Scientist: The target is a DUF4442 domain-containing protein from Brevibacillus: MNPVQKFFVKQVPFAQTIGVTITQSSPGEACARLPFSPSNVNHVGTIHAGALFTLAESAAAASLLSTFSDLVPHILLLVTKSSVEYSAPAQGDIVAIASISKETEQLVRNTLKQPSDRIRFTVHTEIKQEGADEISALAQFEMYMKRNEADRQ

The starting minibinder is: DDDDLASFISSLSLSEKRSLNRAIVEAEGSSDDPAEIVDAIERSARRILSDDDDDDDIERFAQILRSEAADGGLKDAILFFNMSVAFFQ

Computed backbone of the complex, before any changes:
């Protein structure tokens, strides 16, 4: 496991509780997986919207940590808003794929030059049943990223 | 061991995490030798975490980092720590 995958396994108890894992994480893209579990279903037997949200947020976070791993020691990173559009029921094993365009990455890097610089930007995540072409949900995560204050020493 | 590193990190307050994050950044900037970097991190952790109850935890933390340094994994172990400071959910 790479460090991002280990972080979700060891440091994010709620991801463990839901059963979310990061299956691939690299600059610009991450994939998360939620195996089917009876504990994750709604009252009609499809995957609960909250479990789909957690899956999408985990993929988005992994994509950010992988894309900006060099900045991680020097930044604060928060989700400030989220939206999920649910377009089809999800059953079985579910995957989420988050992506960060090169244009977005470059904008972040060009903006965060000096201590206390900050930027807001959006990460997009697709949710679908594993092996399916149909999208079950689309998520958007508005991020706040701030470069740490100057060291006074 | 990944479980021991995660347990150490979970034991730290946010203030301690931030102080140790700054110390780790300084240690990495001061040397290209992983062993020297770990020695600097251990010295800083002892200053930051000066409670007597922390001595065993600091020694275990330093041993984990030395093991990672010997295996070529120090950068990954440090990144794992730094993610716990940077990212809030």
């Amino acid at each position: 496991m790479n460090p991002v995958q280990k972080f979700f396994v060891k440091q994010v108890p709620f991801a463990q509780t839901i059963g979310v894992t990061i299956t691939q994480s690299s600059p610009g893209e991450a994939c998360a997986r939620l195996p089917f579990s009876p504990s994750n279903v709604n009252h009609v037997g499809t995957i609960h919207a909250g479990a789909l949200f957690t899956l999408a947020e985990s993929a988005a976070a992994a994509s950010l940590l992988s894309t900006f791993s060099d900045l991680v020691p020097h930044i604060l990173l928060l989700v400030t808003k989220s939206s999920v559009e649910y377009s089809a029921p999800a059953q079985g094993d579910i995957v989420a794929i988050a992506s960060i365009s090169k244009e977005t990455e470059q904008l972040v890097r060009n903006t965060l030059k000096q201590p206390s610089d900050r930027i807001r930007f959006t990460v997009h995540t697709e949710i679908k049943q594993e092996g399916a072409d149909e999208i079950s949900a689309l998520a958007q995560f508005e991020m706040y990223m701030k470069r740490n204050e100057a060291d006074r020493q | 061991d990944d479980d021991d590193l995660a347990s150490f990190i979970s034991s730290l307050s946010l203030s301690e995490k931030r102080s140790l994050n700054r110390a780790i950044v300084e240690a990495e900037g001061s040397s290209d030798d992983p062993a020297e970097i770990v020695d600097a991190i251990e010295r800083s952790a002892r200053r930051i975490l000066s409670d007597d109850d922390d001595d065993d935890d600091i020694e275990r933390f330093a041993q984990i980092l030395r093991s990672e340094a010997a295996d070529g994994g120090l950068k990954d172990a440090i990144l794992f720590f730094n993610m716990s400071v940077a990212f809030f959910q």

All structures and binding effects here are computed, not measured.

In the first trial, the binder's V25, which rests against target H74, becomes methionine. Does V25M improve complementarity at the interface?

Colleague: No, predicted binding worsens. Methionine reaches target P73 as well as H74, but binder I9 loses contact with target Q11. The longer side chain may nudge the binder out of position.

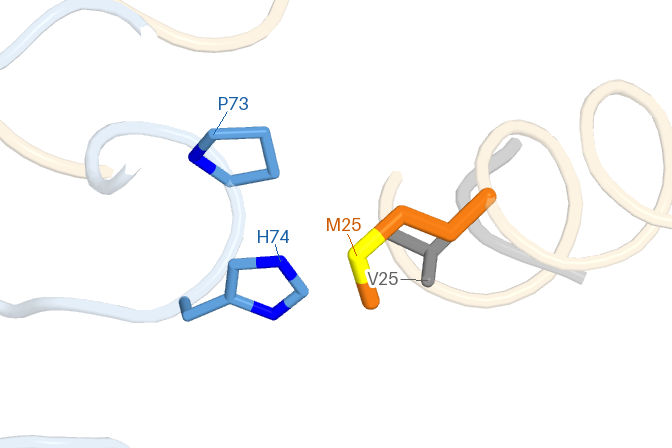
V25M beside target P73 and H74, with the old side chain gray, the new one orange and target residues blue. Throughout, dashed lines are the polar contacts of just the one model drawn; the description keeps to bonds found in a majority of the models.

Scientist: Next door in binder helix 2, E26 only grazes target Q153. Does E26R weaken or strengthen the association?

Colleague: It strengthens the predicted association and becomes the current lead. Arginine forms a salt bridge with target D151, so the gain probably comes from offering that acid a positive partner in place of another negative charge.

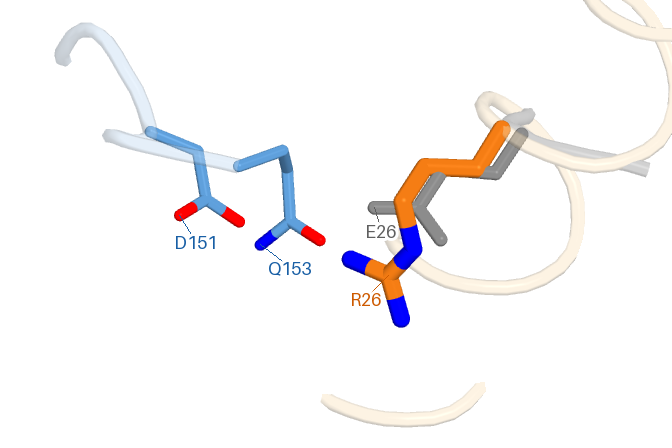
E26R with target D151 and Q153.

Scientist: Binder A6, in helix 1, touches target K10 and makes a backbone hydrogen bond to Q11, while binder R26 holds that salt bridge. How would A6Y/R26H change engagement?

Colleague: It greatly weakens modelled engagement. Tyrosine keeps the K10 contact without the hydrogen bond, histidine finds no steady partner, and binder L79 leaves target S69. Losing the salt bridge probably hurts, but the two mutations' effects can't be separated.

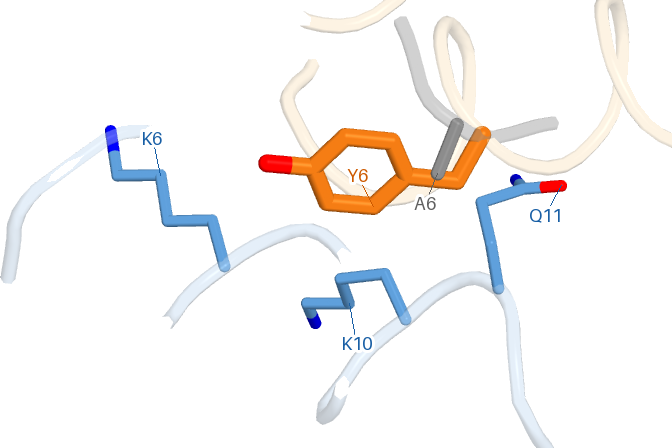
A6Y with target K6, K10 and Q11.

Scientist: Binder R22 brushes target D151. Binder A86, in helix 5, sits against target V72 and I75 and shares a backbone hydrogen bond with L77. What is the impact of R22K/A86I on the bound state?

Colleague: It is predicted to be destabilised. Lysine stays peripheral, while isoleucine adds packing against target L65 and L77 but loses the hydrogen bond. Its branched bulk may hold the backbones apart, though it isn't tested alone.

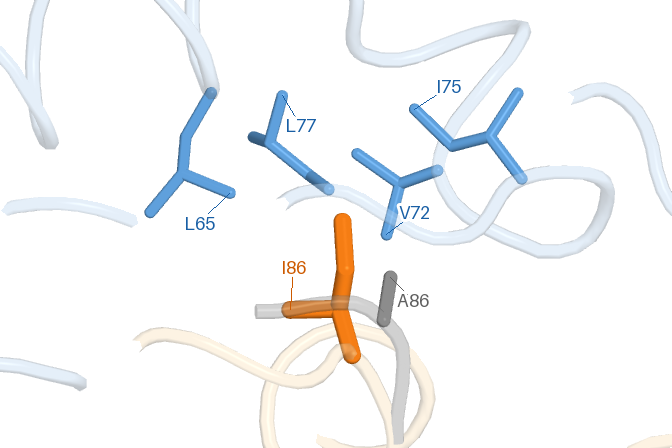
A86I among target L65, V72, I75 and L77.

Scientist: I9, in binder helix 1, leans on target Q11. Does I9L improve the fit?

Colleague: No, predicted binding worsens sharply. Leucine hardly reaches Q11. The two side chains are the same size, so the position of the branch seems to matter, although this one contact doesn't fully explain so large a drop.

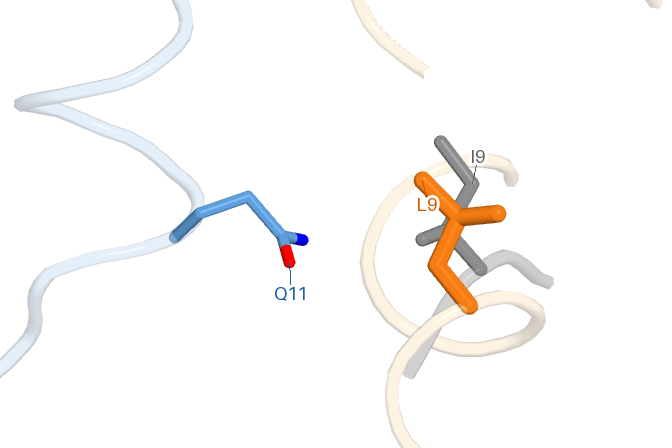
I9L beside target Q11.

Scientist: L79, in binder helix 5, contacts target P3, S69 and V72. Does L79Y weaken or strengthen the association?

Colleague: Neither, in the prediction, so leucine stays. Tyrosine keeps those contacts, adds target V4 and hydrogen-bonds to the backbone of target L65. The contacts don't explain why this brings no gain.

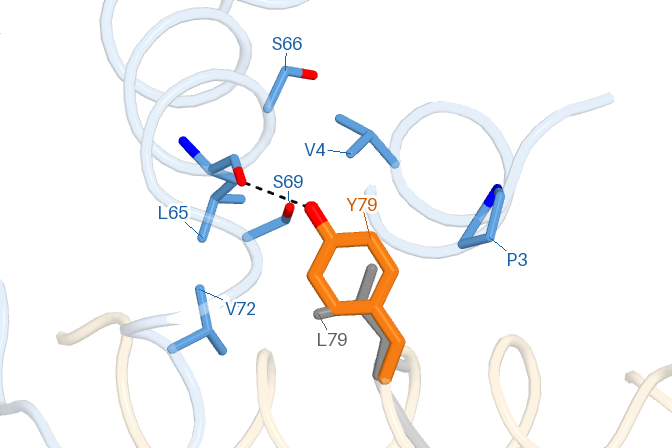
L79Y with target P3, V4, L65, S69 and V72.

Scientist: F87, in the loop after binder helix 5, lies against target A61 and L77. How would F87Y change engagement?

Colleague: It strengthens predicted engagement and joins E26R in the current lead. The ring contacts target F7, A61 and L77, and the hydroxyl hydrogen-bonds to target E57. Tyrosine probably suits a hydrophobic pocket with an acid at its edge.

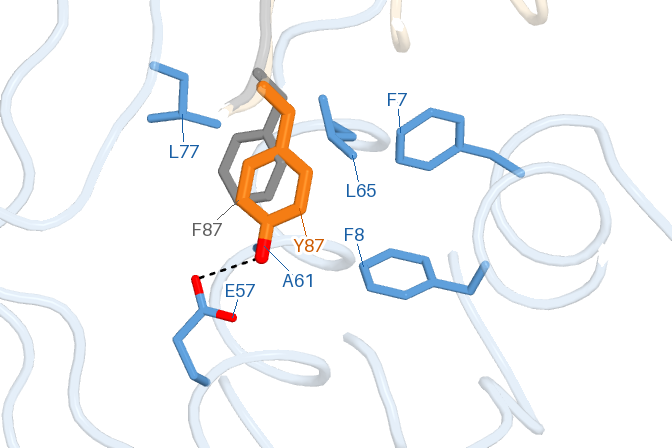
F87Y with target F7, E57, A61 and L77.

Scientist: N82, in binder helix 5, touches target P73. How would you characterise the impact of N82Q on the bound state?

Colleague: The modelled bound state is stabilised, and N82Q is carried forward. Glutamine still touches P73. Its extra methylene may let it settle more comfortably against the proline ring, but no new partner accounts for the gain.

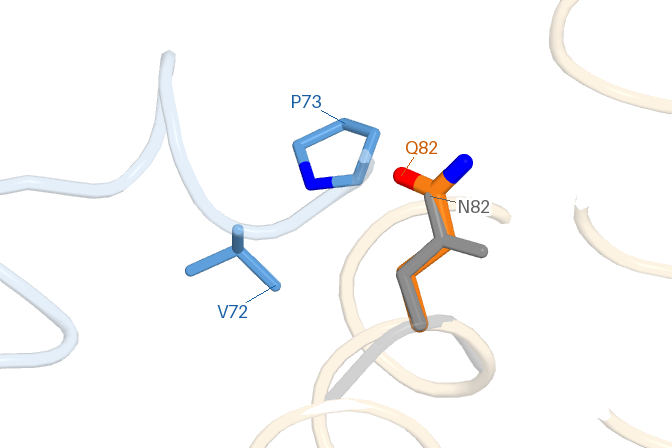
N82Q near target V72 and P73.

Scientist: Binder Q82 now rests on target P73, while binder S84 only skims target F7 and Q11. Does Q82I/S84M improve complementarity?

Colleague: No, predicted binding is far worse. The binder can't be placed reliably on the target, so there are no contacts to interpret. Both mutations replace polar side chains with hydrophobic ones, and either could be responsible.

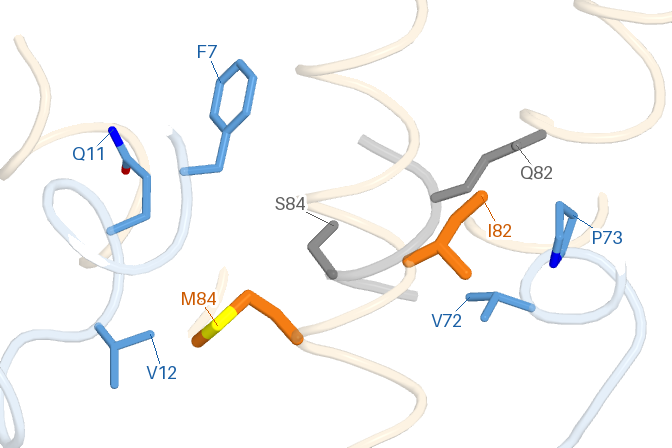
Q82I/S84M with target F7, Q11, V72 and P73.

Scientist: M83, in binder helix 5, nestles among target P3, V4, F7 and L65. Does M83L weaken or strengthen the association?

Colleague: It is expected to do neither, and the current lead stands. Leucine keeps those partners and adds target V72. Binder Y87 gains target L65, while binder L79 loses target S69. This hydrophobic patch seems to accept either medium-sized side chain.

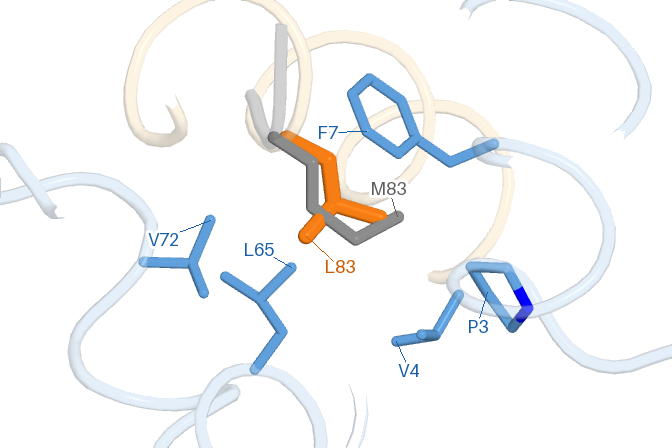
M83L among target P3, V4, F7, L65 and V72.

Scientist: Binder A86 touches target V72 and I75 and pairs with L77's backbone. Binder Y87 contacts target F7, A61 and L77 and bonds to E57. How would A86G/Y87H change engagement?

Colleague: Computed engagement becomes much weaker. Glycine makes no steady contact, and histidine lies on target L76 and takes over the backbone bond to L77. The binder's helix 1 loses packing on target K10 and Q11, while helix 2 gains some on target P73. Vacating the aromatic pocket and loosening the helix end could both contribute to this shift.

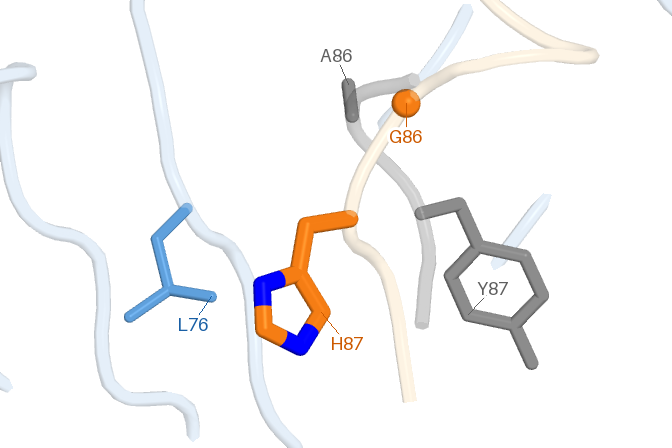
A86G/Y87H near target L76, with the old binder laid onto the new pose.

Scientist: At the binder's two ends, D2 forms a salt bridge with target K6, and Q89 scarcely meets target E57. What does D2W/Q89Y do to the bound state?

Colleague: Its predicted stability is about the same, so neither mutation is kept. Tryptophan lies along target K6 and K10, and tyrosine against target V12 and E57. The added packing may offset the lost salt bridge.

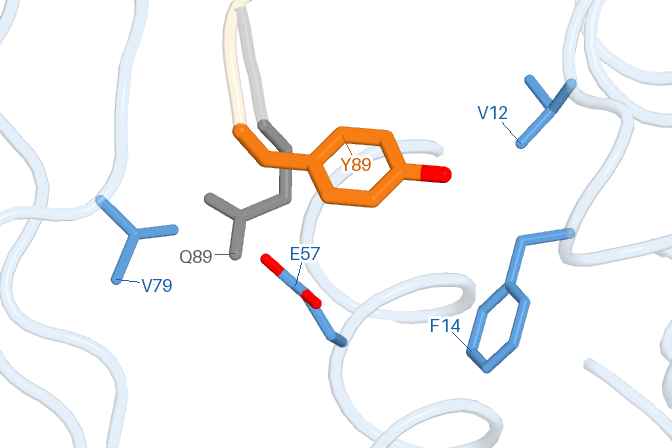
Q89Y with target V12, F14, E57 and V79.

Scientist: Binder M83 still contacts target P3, V4, F7 and L65. Binder F88, in the terminal loop, touches target L78 and shares a backbone hydrogen bond with L77. Does M83I/F88P improve complementarity?

Colleague: Yes, predicted binding improves, and both enter the current lead. Isoleucine keeps methionine's partners. Proline, lacking an amide hydrogen, gives up the backbone bond but rests on target L76 and L78. Binder D2, Y87 and Q89 gain contact with target K10, L65 and L78, respectively. Proline may stiffen the loop in a useful shape, but neither mutation can be credited alone.

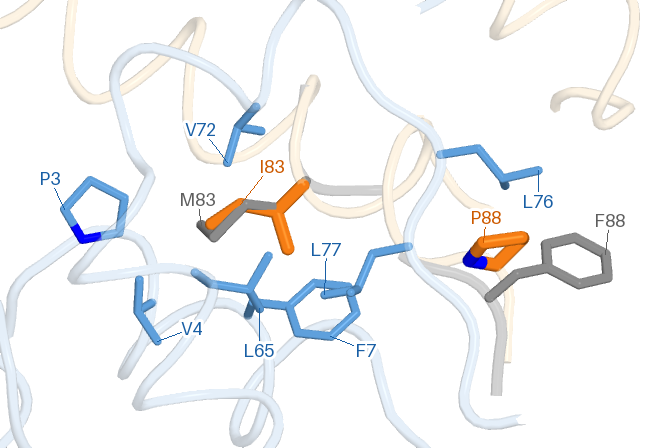
M83I/F88P with target P3, V4, F7, L65, L76 and L77.

Scientist: Binder R18 lightly touches target L76, and binder S84 sits at the fringe of target F7 and Q11. Does R18F/S84F weaken or strengthen the association?

Colleague: It weakens the predicted association severely. Binder F18 has no steady partner. F84 presses against F7 and Q11, but binder A6 loses target K10, I9 loses Q11, and binder F80 loses its backbone hydrogen bond to Q11. The ring at 84 may wedge that region apart, though R18F could contribute.

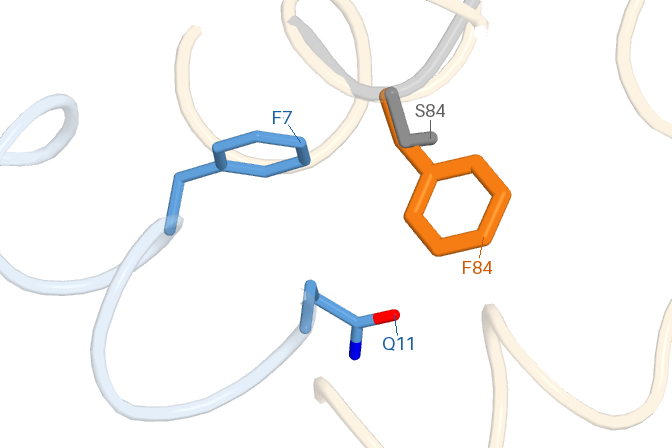
S84F beside target F7 and Q11.

Scientist: Binder Y87 now sits among target F7, A61, L65 and L77, bonded to E57. How would Y87P change engagement?

Colleague: Modelled engagement falls steeply. Proline touches only target L76, and the binder shifts toward target P73, with its I9 and F80 losing interactions with target Q11. As with the histidine variant, the likely cost is an empty pocket and no bond to E57.

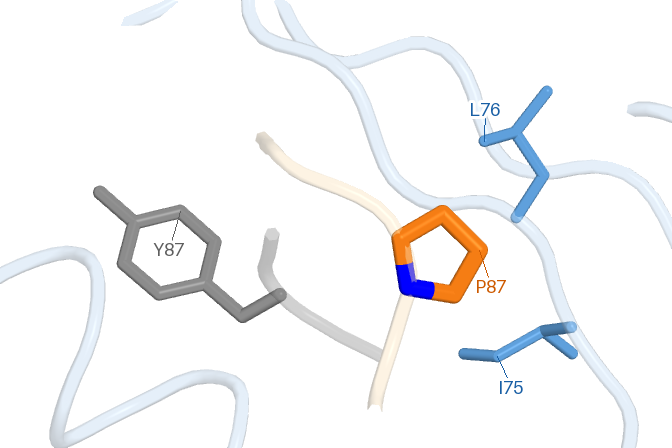
Y87P near target I75 and L76, with the old binder laid onto the new pose.

Scientist: Binder R22 makes glancing contact with target D151, and binder D76 rests on target P3. How does R22K/D76N affect the bound state?

Colleague: It is predicted to be essentially unaltered, so the current lead stays. Lysine has no steady contact, and asparagine still touches P3. That contact apparently doesn't need a negative charge.

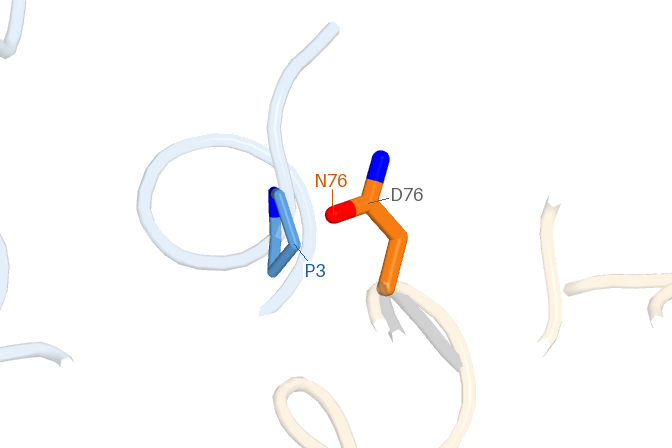
D76N beside target P3.

Scientist: Binder S84 still only brushes target F7 and Q11. Does S84Y alone improve complementarity?

Colleague: No, predicted binding worsens greatly. Tyrosine meets both residues, and binder S10 gains a hydrogen bond to Q11. But binder I9's packing and F80's backbone bond with Q11 disappear again, and binder D2 leaves target K10. Bulk at 84 seems sufficient to disrupt the neighbouring interface.

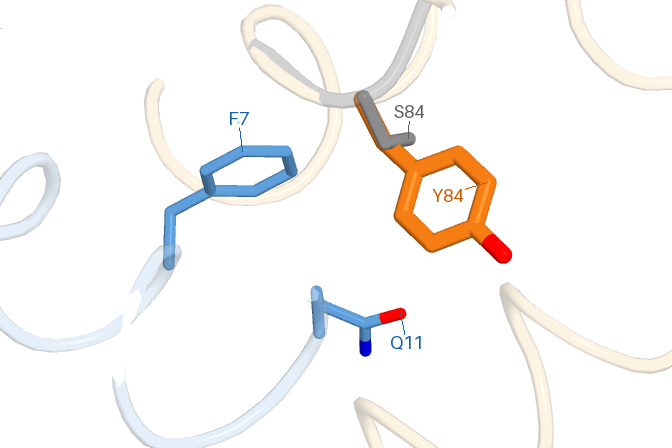
S84Y with target F7 and Q11.

Scientist: Binder I83 fits against target P3, V4, F7 and L65. Does I83W weaken or strengthen the association?

Colleague: It weakens the computed association. Tryptophan lies instead against target A61, L65, V72 and L77, while binder D2 and F80 lose target K6, salt bridge included. The ring is probably too large for the spot that methionine, leucine and isoleucine all fit.

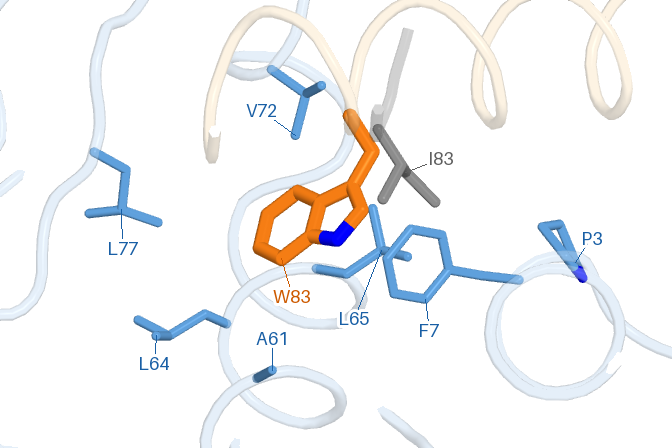
I83W among target P3, F7, A61, L65, V72 and L77.

Scientist: Which design is best overall?

Colleague: The one carrying E26R/N82Q/M83I/F87Y/F88P. It is predicted to bind far better than the start, with a confidently modelled interface. Its sequence is: DDDDLASFISSLSLSEKRSLNRAIVRAEGSSDDPAEIVDAIERSARRILSDDDDDDDIERFAQILRSEAADGGLKDAILFFQISVAYPQ

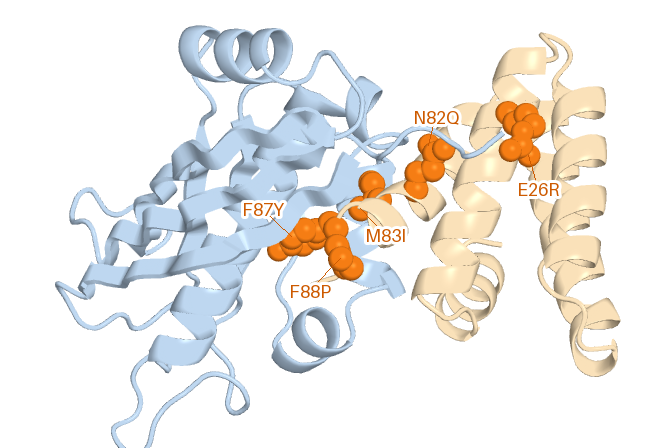
The final complex, with the target pale blue, the binder pale orange and side chains that differ from the start as orange spheres.

Scientist: What does this target want from a binder?

Colleague: The predictions favour a hydrophobic face on helix 5, with binder L79, F80 and a medium-sized residue at 83 covering the patch around target P3, F7, L65 and V72. They favour alanine at 86, whose backbone pairs with the target strand at L77, and tyrosine at 87, filling the pocket and bonding to target E57. Proline at 88 does well, at least alongside isoleucine at 83.

Around that core, they favour isoleucine at 9 against target Q11, valine at 25 against target H74, arginine at 26 for target D151, and glutamine at 82 on target P73.

They argue against bulk at 84, tryptophan at 83, and proline at 87. Variants replacing A86 also fare worse, though always with a second mutation. Extra contacts are a poor trade when they displace the binder from target K6, K10 and Q11.